The starting design was an antibody Fv set against a largely helical face of a SprT-like protein from Staphylococcus.

Target sequence: MNNQELQKLTESIAMNDFNQPFQHRVFFNKRLRTTGGRYMLESHHIEINPKQYETYGKQALIDIIKHELCHYFLHIEGKGYQHKD

Starting design: VH: DVQLQESGPSLVKPSQTLSLTCSVTGDSSRKNIWSWIRKFPGNRLEYMGYVLSSDFAFYNPSLKSRISITRDTSKNQYYLDLNSVTTEDTATYYCANLNLSYWGQGTLVTVSA VL: DIVLTQSPATLSVTPGNSVSLSCRASQSVSKYLHWYQQKSHESPRLLIKAASTLESGIPSRFSGSGSGTDFTLSINSVETEDFGMYFCQQFKSILLTFGGGTKLEIK

Structure prediction before any mutation:
């Protein structure tokens, strides 16, 4: 799975589970060692450890994406961000 | 406007399961994710968790072995189950959105023999 | 868990005077902190979002400041309807936590 496919999967999960669009970036970061993913507070982007997909399969990846999207939407809604561009 | 109404028993015996319902009306956007919070005697507030879908929820680690939060989308209802209760679970229970900007009225649950 | 410590526990004030309420976090929460009011027999009401943003419908006499670990809620010219409990709440972590509260009461 490449970054483009990860982006589409994340956008799909955002609509299906959160009923809201994900409007920022997500990509694999091979330098993540112990964490499965992280949400970046300032840029609102998400980074995923590719070893989670490679080692534990697609369901593990989906669970990490759901977790990071919860952080994303909690922060977007909590800041009163106008969710436009 | 969105309205939240908590319902369930006001008295539960120790060792039993506390079960509450949050009924949601006026949420036409369906963008909200609903959470449970409780307020103990003495004004301490504790976040309990939320449910995203039937296969994903987040629970406060202090409650993880005892708590289940579920939903029925067709009824727009959200359910809290807390197993093996003790008198320390006596609290007012609220449902609220994920951002905690909108709260239900709360329901007092007393755990007593 | 991120612990929030509010001080003072009780604050007595004569209506018309101004007050400040303190919330201190055990670790940096950046600006991810909300303030709530709760009056007797009511649910919590969101006042201030993200340290300093006034929630819609909240009077302009309320304001918030701070970032990191030290936060302040200010009420300019307290009115009789302002008496009650005030809570801070952090949302930096997905495990949301609350302060112990400050009771604002008439002097």

Binder residues are marked HC (heavy chain) or LC (light chain), and unmarked residues belong to the target. Numbering runs sequentially along each chain and follows no antibody scheme.

The HC loops covered Asp17 to Gln20 and the helix bearing Lys66, Cys70 and Leu74. The LC continued along that helix to His75, Gly78 and Lys79, and also reached Leu41. All structures and effects on binding here were computed from a model's view of the interface, not measured.

## Variant 1

HC Asp55 to Gln replaced a salt-bridge partner of Lys66. LC Tyr32 to Lys replaced a ring that lay against Leu41, His75 and Lys79 and hydrogen-bonded to the Leu41 backbone. Predicted binding was greatly diminished, and no reliable pose emerged. Losing the charge pair, or putting a lysine beside Lys79, could have been responsible.

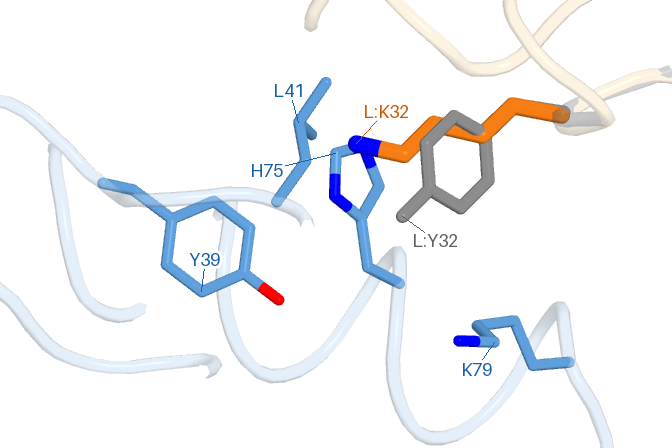
LC Tyr32 to Lys near Leu41, His75 and Lys79, with the old side chain gray, the new one orange and target residues blue. Only one of the repeated predictions is pictured each time, with dashes for its possible hydrogen bonds; the description keeps to bonds found in a majority of the models.

## Variant 2

This variant combined HC Ser29 to Ile, HC Ser53 to Gly and LC Ile94 to Thr. The old residues had, respectively, made a backbone hydrogen bond to Asn19, grazed Asp17 and Lys66, and rested on His67 and Cys70. As a result of the mutations, much of the predicted affinity was lost. The binder could not be placed with confidence, so poorer nonpolar packing by threonine was only one possible cause.

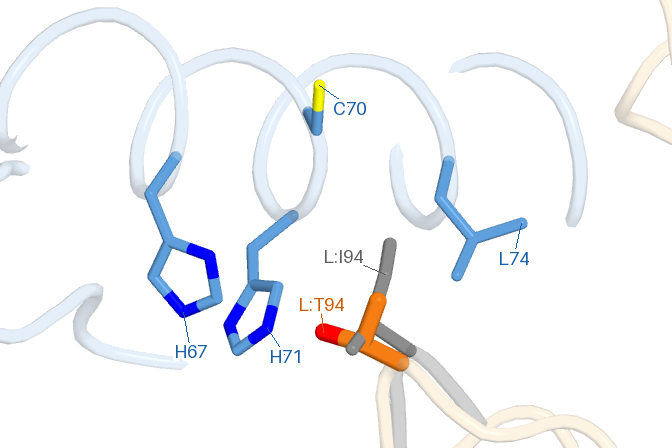
LC Ile94 to Thr beside His67, Cys70, His71 and Leu74.

## Variant 3

HC Lys31, which leaned on Gln20, went to Thr, and HC Asn99, which only brushed Leu74, Glu77 and Gly78, went to Val. Carrying both, the modelled complex appeared more stable than the starting one, and this became the baseline.

HC Val99 packed against all three of those residues, while HC Thr31 touched the target only lightly. The HC Arg30 backbone also bonded to Gln20, and HC Leu98 met Phe73. Valine plausibly suited the greasy surface around Leu74 better than an amide, though neither mutation was tested alone.

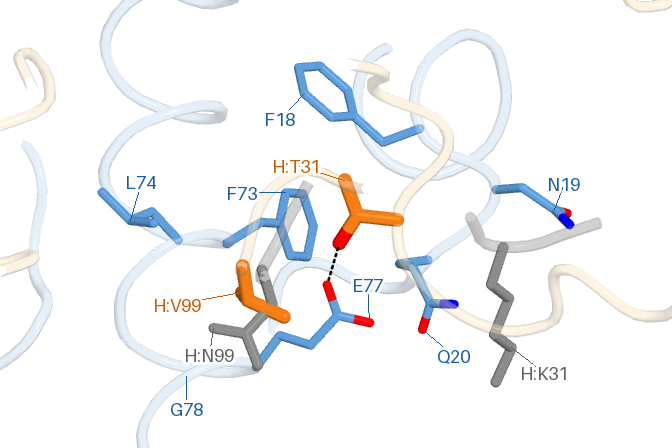
HC Asn99 to Val and HC Lys31 to Thr, with Phe18, Gln20, Leu74, Glu77 and Gly78.

## Variant 4

LC Tyr32 to Trp enlarged the ring against Leu41, His75 and Lys79, and LC Leu96 to Ala shortened a side chain touching Leu74. Relative to the baseline, the pair was predicted to strongly disfavor complex formation. No dependable pose was found, but crowding by the indole or uncovering Leu74 might explain it.

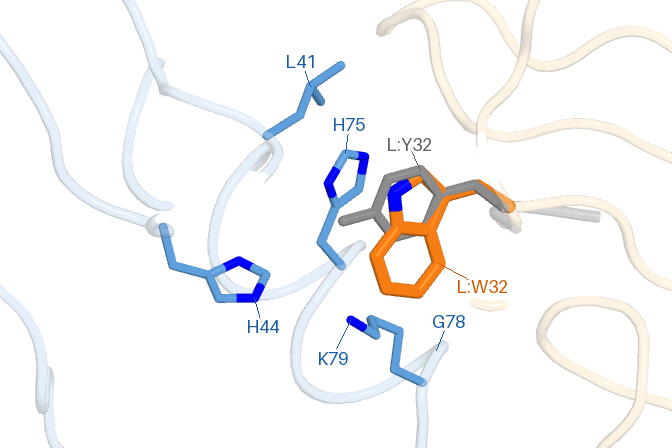
LC Tyr32 to Trp among Leu41, His44, His75 and Lys79.

## Variant 5

Three residues became Phe: HC Arg30, whose backbone bonded to Gln20; HC Leu52, which sat against Asp17, Phe18 and Lys66; and LC Tyr32, the hydrogen-bond partner of Leu41. With these mutations, predicted binding weakened sharply and the pose became uncertain. The missing tyrosine hydroxyl and the extra bulk at HC 52 were both suspects.

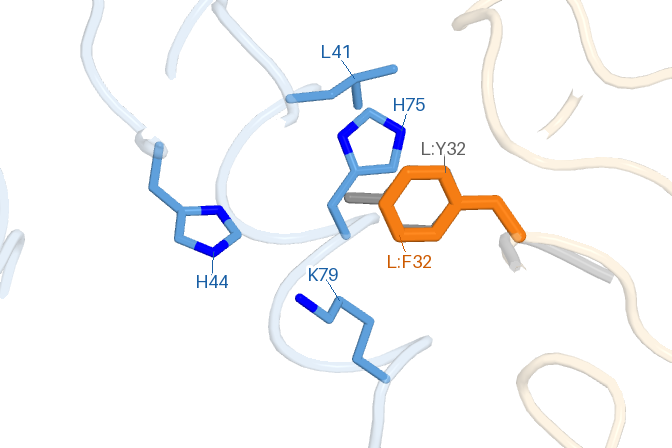
LC Tyr32 to Phe with Leu41, His44, His75 and Lys79.

## Variant 6

HC Phe58 to Gly removed a ring with no consistent target contact, and LC Lys49 to Arg changed a framework residue that skimmed Gly78 and Gly80. After these mutations, the computed affinity was higher, and both were kept.

LC Arg49 hydrogen-bonded to the backbone of Glu77 and Gly78 and lay along Gly78 and Lys79. A helix end exposes carbonyls, which probably suited arginine's several donors. Elsewhere, HC Asn32 gained a backbone-to-backbone bond with Phe18, while HC Leu52 let go of Asp17. Any contribution from the glycine remained unclear.

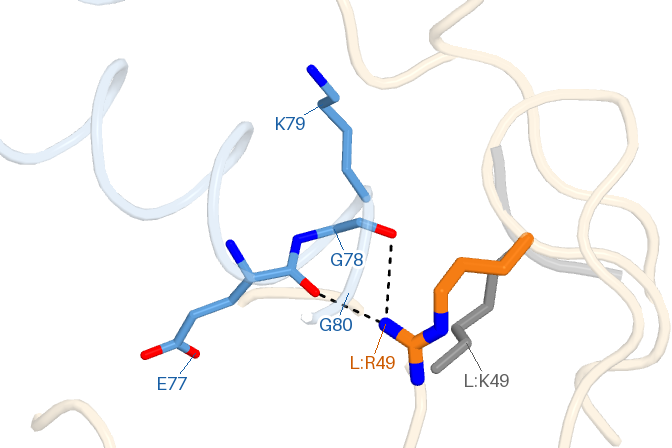
LC Lys49 to Arg beside Glu77, Gly78, Lys79 and Gly80.

## Variant 7

Here HC Val99 to Gly and LC Lys92 to Glu were examined. The valine had contacted Glu77 and Gly78, while the lysine touched Leu41 and bonded through its backbone to His75. Modelled binding was diminished.

LC Glu92 kept those contacts and added a backbone bond to His71, but HC Gly99 merely grazed Leu74. Lost valine packing seemed the likelier cause.

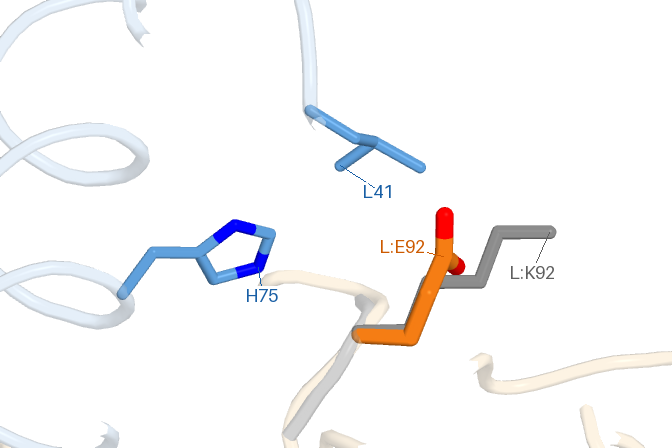
LC Lys92 to Glu next to Leu41 and His75.

## Variant 8

LC Arg49 to Lys reverted the residue bonded to Glu77 and Gly78, and LC Lys92 to Tyr changed the neighbor of Leu41 and His75. As a result, predicted affinity was lost.

The tyrosine preserved the old contacts, whereas LC Lys49 lost the hydrogen bonds and hardly reached Gly78. This suggested that positive charge alone could not stand in for arginine.

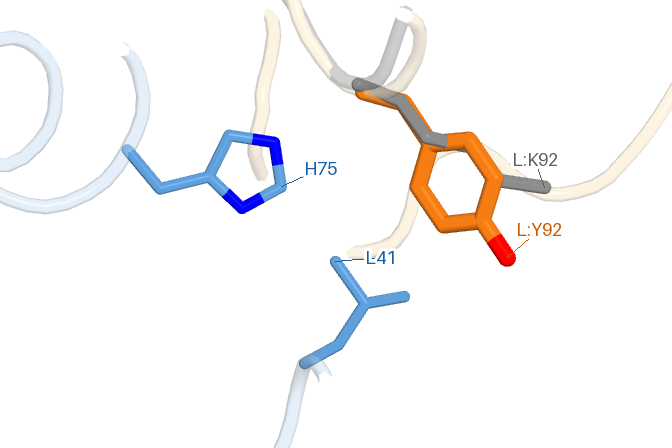
LC Lys92 to Tyr next to Leu41 and His75.

## Variant 9

HC Phe56, lying across Asp63, Lys66 and His67, went to Arg, and HC Leu98, against Phe73 and Leu74, went to Met. Carrying these, the modelled complex appeared far less stable than the baseline and had no trustworthy pose. Both mutations put more flexible chains at packing sites, and arginine may also have been repelled by Lys66.

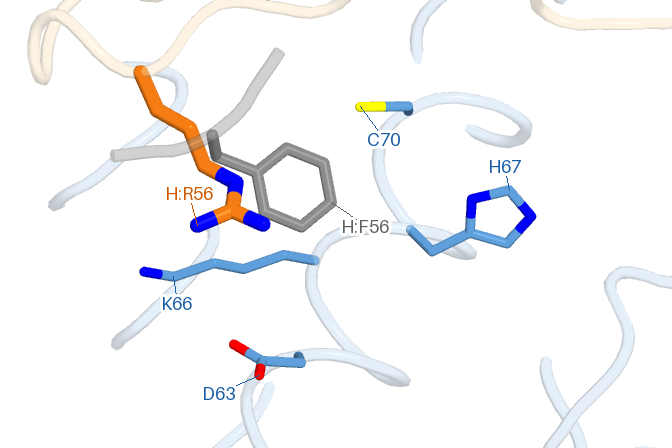
HC Phe56 to Arg with Asp63, Lys66, His67 and Cys70.

## Variant 10

HC Arg30 to Tyr changed a residue by then only loosely touching Phe18, Asn19 and Gln20, and HC Leu52 to Asn changed one nestled against Phe18 and Lys66. Relative to the baseline, the pair seemed to strongly disfavor complex formation in the prediction. The pose was unresolved, but a polar amide would likely be a poor partner for Phe18.

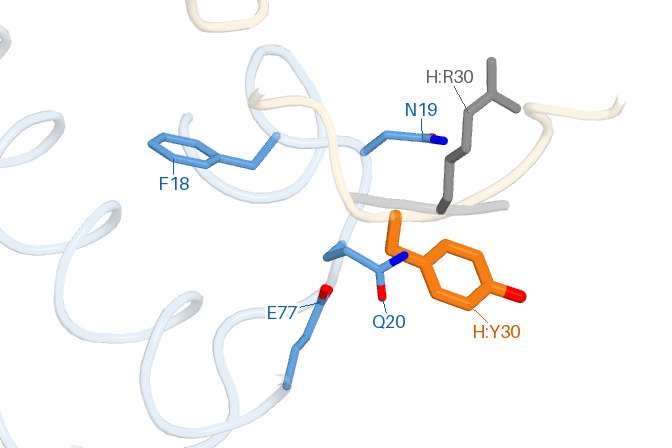
HC Arg30 to Tyr near Phe18, Asn19, Gln20 and Glu77.

## Variant 11

HC Ile33 to Val trimmed a residue touching Phe18 and Cys70. It came with HC Ser54 to Gly and LC Lys31 to Asn, at positions without lasting contacts. With all three, predicted binding improved, giving a new baseline.

HC Val33 kept Phe18 but left Cys70, LC Asn31 hydrogen-bonded to Lys79, and HC Leu52 and HC Ser53 settled against Asp17. Replacing a like charge near Lys79 with a hydrogen-bond partner may have helped, as may a subtle shift of the HC loops.

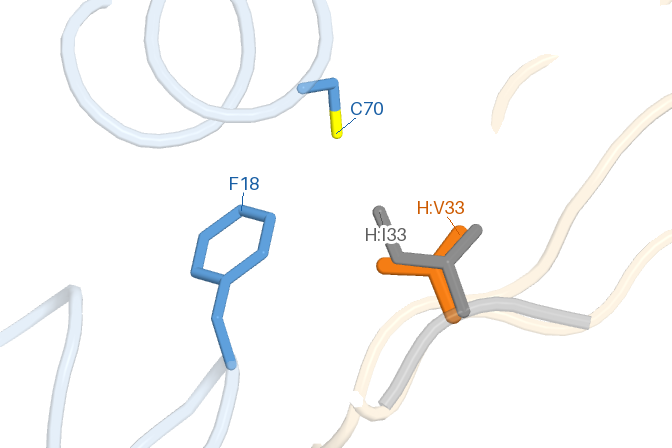
HC Ile33 to Val beside Phe18 and Cys70.

## Variant 12

HC Leu52 to Asn altered the contact with Asp17, Phe18 and Lys66, and LC Arg49 to His altered the residue spanning Glu77 to Gly80. After these mutations, the expected affinity was far lower, with no convincing pose. Histidine was probably too short to reach the helix end, and asparagine again sacrificed nonpolar surface.

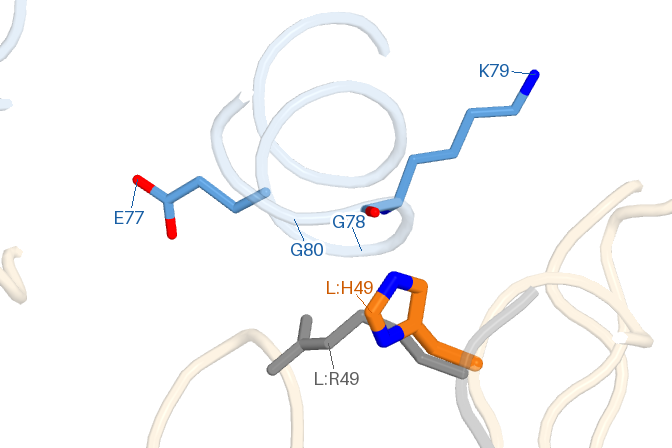
LC Arg49 to His with Glu77, Gly78, Lys79 and Gly80.

## Variant 13

Here HC Leu52 to Ile and HC Phe56 to Tyr were examined. Both old residues touched Lys66, the leucine also meeting Asp17 and Phe18, and the ring Asp63 and His67. Predicted binding was essentially unaffected, so the baseline stayed.

Isoleucine held Phe18 and Lys66 but not Asp17, and tyrosine kept the ring's contacts. Similar size and character apparently sufficed at both positions.

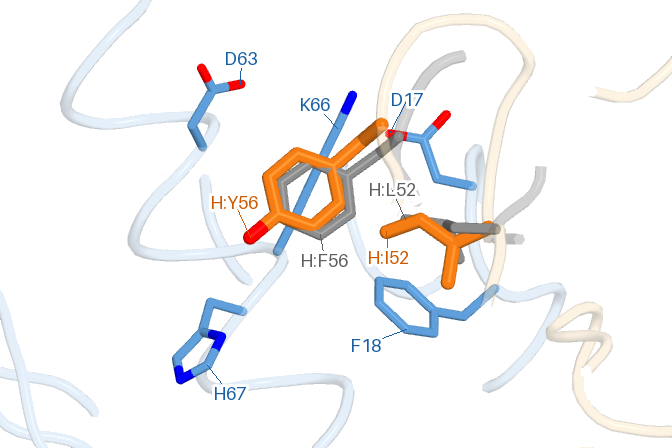
HC Leu52 to Ile and HC Phe56 to Tyr, with Asp17, Phe18, Asp63, Lys66 and His67.

## Variant 14

HC Asn32, which packed against Phe18 and shared a backbone bond with it, went to Tyr. HC Leu52, on Asp17, Phe18 and Lys66, went to Phe. As a result, a great deal of computed affinity was lost.

HC Phe52 extended to Cys70, and HC Tyr32 still touched Phe18 but without the backbone bond. Hydrogen bonds from HC Ser29 to Gln20 and HC Thr31 to Glu77 also vanished, suggesting that the added bulk displaced the first HC loop.

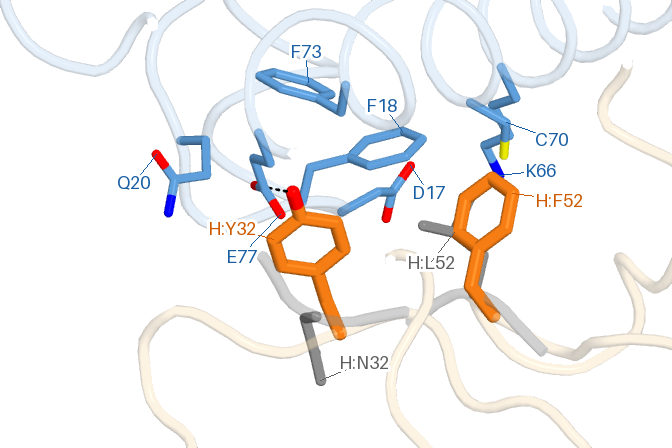
HC Leu52 to Phe and HC Asn32 to Tyr, with Asp17, Phe18, Lys66 and Cys70.

## Variant 15

HC Thr31 to Ser changed a residue that touched Phe18 and Phe73 and bonded to Glu77. HC Leu52 to Tyr and HC Phe56 to Pro changed the two packed against Lys66. Carrying all three, the predicted complex appeared much less stable than the baseline.

Serine made only glancing contacts and proline no steady ones. Tyrosine reached Cys70 but left Asp17, and HC Asn32 lost its backbone bond to Phe18. The damage may have been shared among the sites.

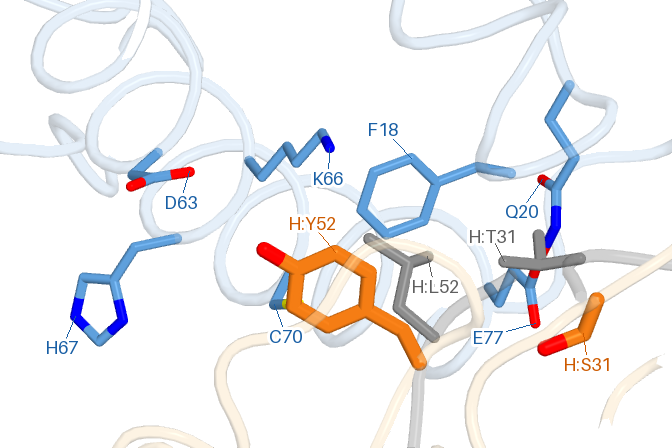
HC Leu52 to Tyr and HC Thr31 to Ser, with Phe18, Gln20, Lys66, Cys70 and Glu77.

## Variant 16

HC Leu52 to Lys put a charge where leucine met Asp17, Phe18 and Lys66, and LC Tyr32 to Val removed the ring against Leu41, His75 and Lys79. With these, modelled binding weakened greatly, leaving no clear pose. Repulsion from Lys66 and valine's short reach were both plausible causes.

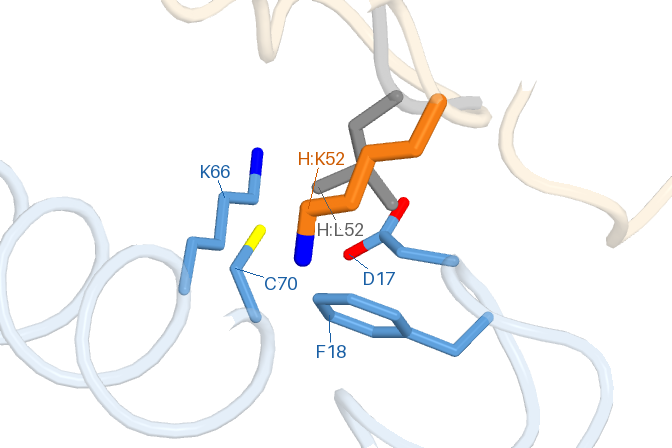
HC Leu52 to Lys among Asp17, Phe18, Lys66 and Cys70.

## Variant 17

HC Leu52 to Tyr, at the same Phe18 site, was paired with LC Ala50 to Gly, which removed a methyl resting on Lys79. Afterward, the predicted affinity was much lower.

Glycine scarcely touched Lys79. Tyrosine again reached Cys70, while HC Thr31 and HC Asn32 lost their hold on Phe18. As in variants 14 and 15, a ring at HC 52 may have pushed the neighboring loop away.

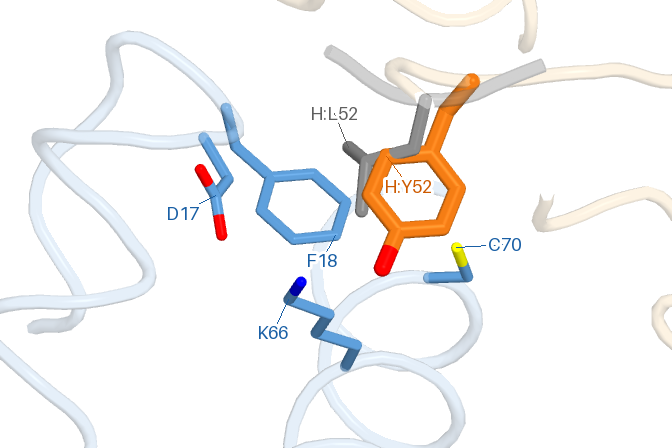
HC Leu52 to Tyr among Asp17, Phe18, Lys66 and Cys70.

## What the predictions favored

The best design was variant 11, carrying HC Lys31 to Thr, HC Ile33 to Val, HC Ser54 to Gly, HC Phe58 to Gly, HC Asn99 to Val, LC Lys31 to Asn and LC Lys49 to Arg. Its predicted binding was far better than the starting design's, with moderate confidence in the interface.

Final design: VH: DVQLQESGPSLVKPSQTLSLTCSVTGDSSRTNVWSWIRKFPGNRLEYMGYVLSGDFAGYNPSLKSRISITRDTSKNQYYLDLNSVTTEDTATYYCANLVLSYWGQGTLVTVSA VL: DIVLTQSPATLSVTPGNSVSLSCRASQSVSNYLHWYQQKSHESPRLLIRAASTLESGIPSRFSGSGSGTDFTLSINSVETEDFGMYFCQQFKSILLTFGGGTKLEIK

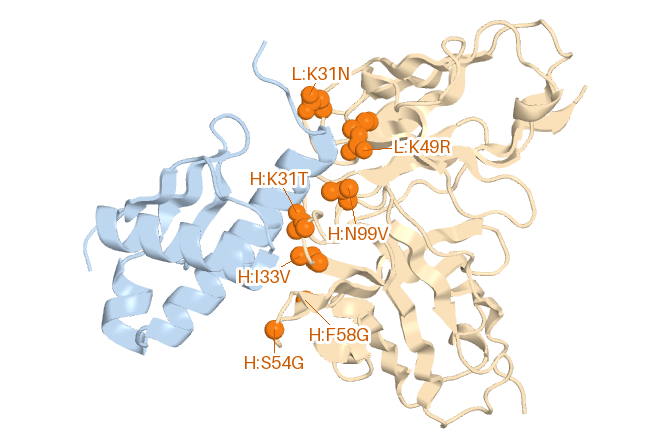
The final complex, with the target pale blue, the binder pale orange and side chains that differ from the start as orange spheres.

Mutations always came in groups, so preferences at single positions remained inferences. Around Phe18, the predictions favored compact residues at HC 31 to 33, an intact backbone bond from HC Asn32, and Leu or Ile at HC 52. Along the helix, they favored Phe or Tyr at HC 56 against Lys66 and His67, and nonpolar cover for Leu74 from HC Leu98, HC Val99, LC Phe91, LC Ile94 and LC Leu96. Near the helix end, they favored hydrogen bonds: LC Arg49 to the Glu77 and Gly78 backbone, LC Asn31 to Lys79, and LC Tyr32 to the Leu41 backbone.

The predictions argued against aromatic, polar or charged residues at HC 52, against replacing LC Tyr32 or LC Arg49, and against stripping back the side chains that packed along the helix.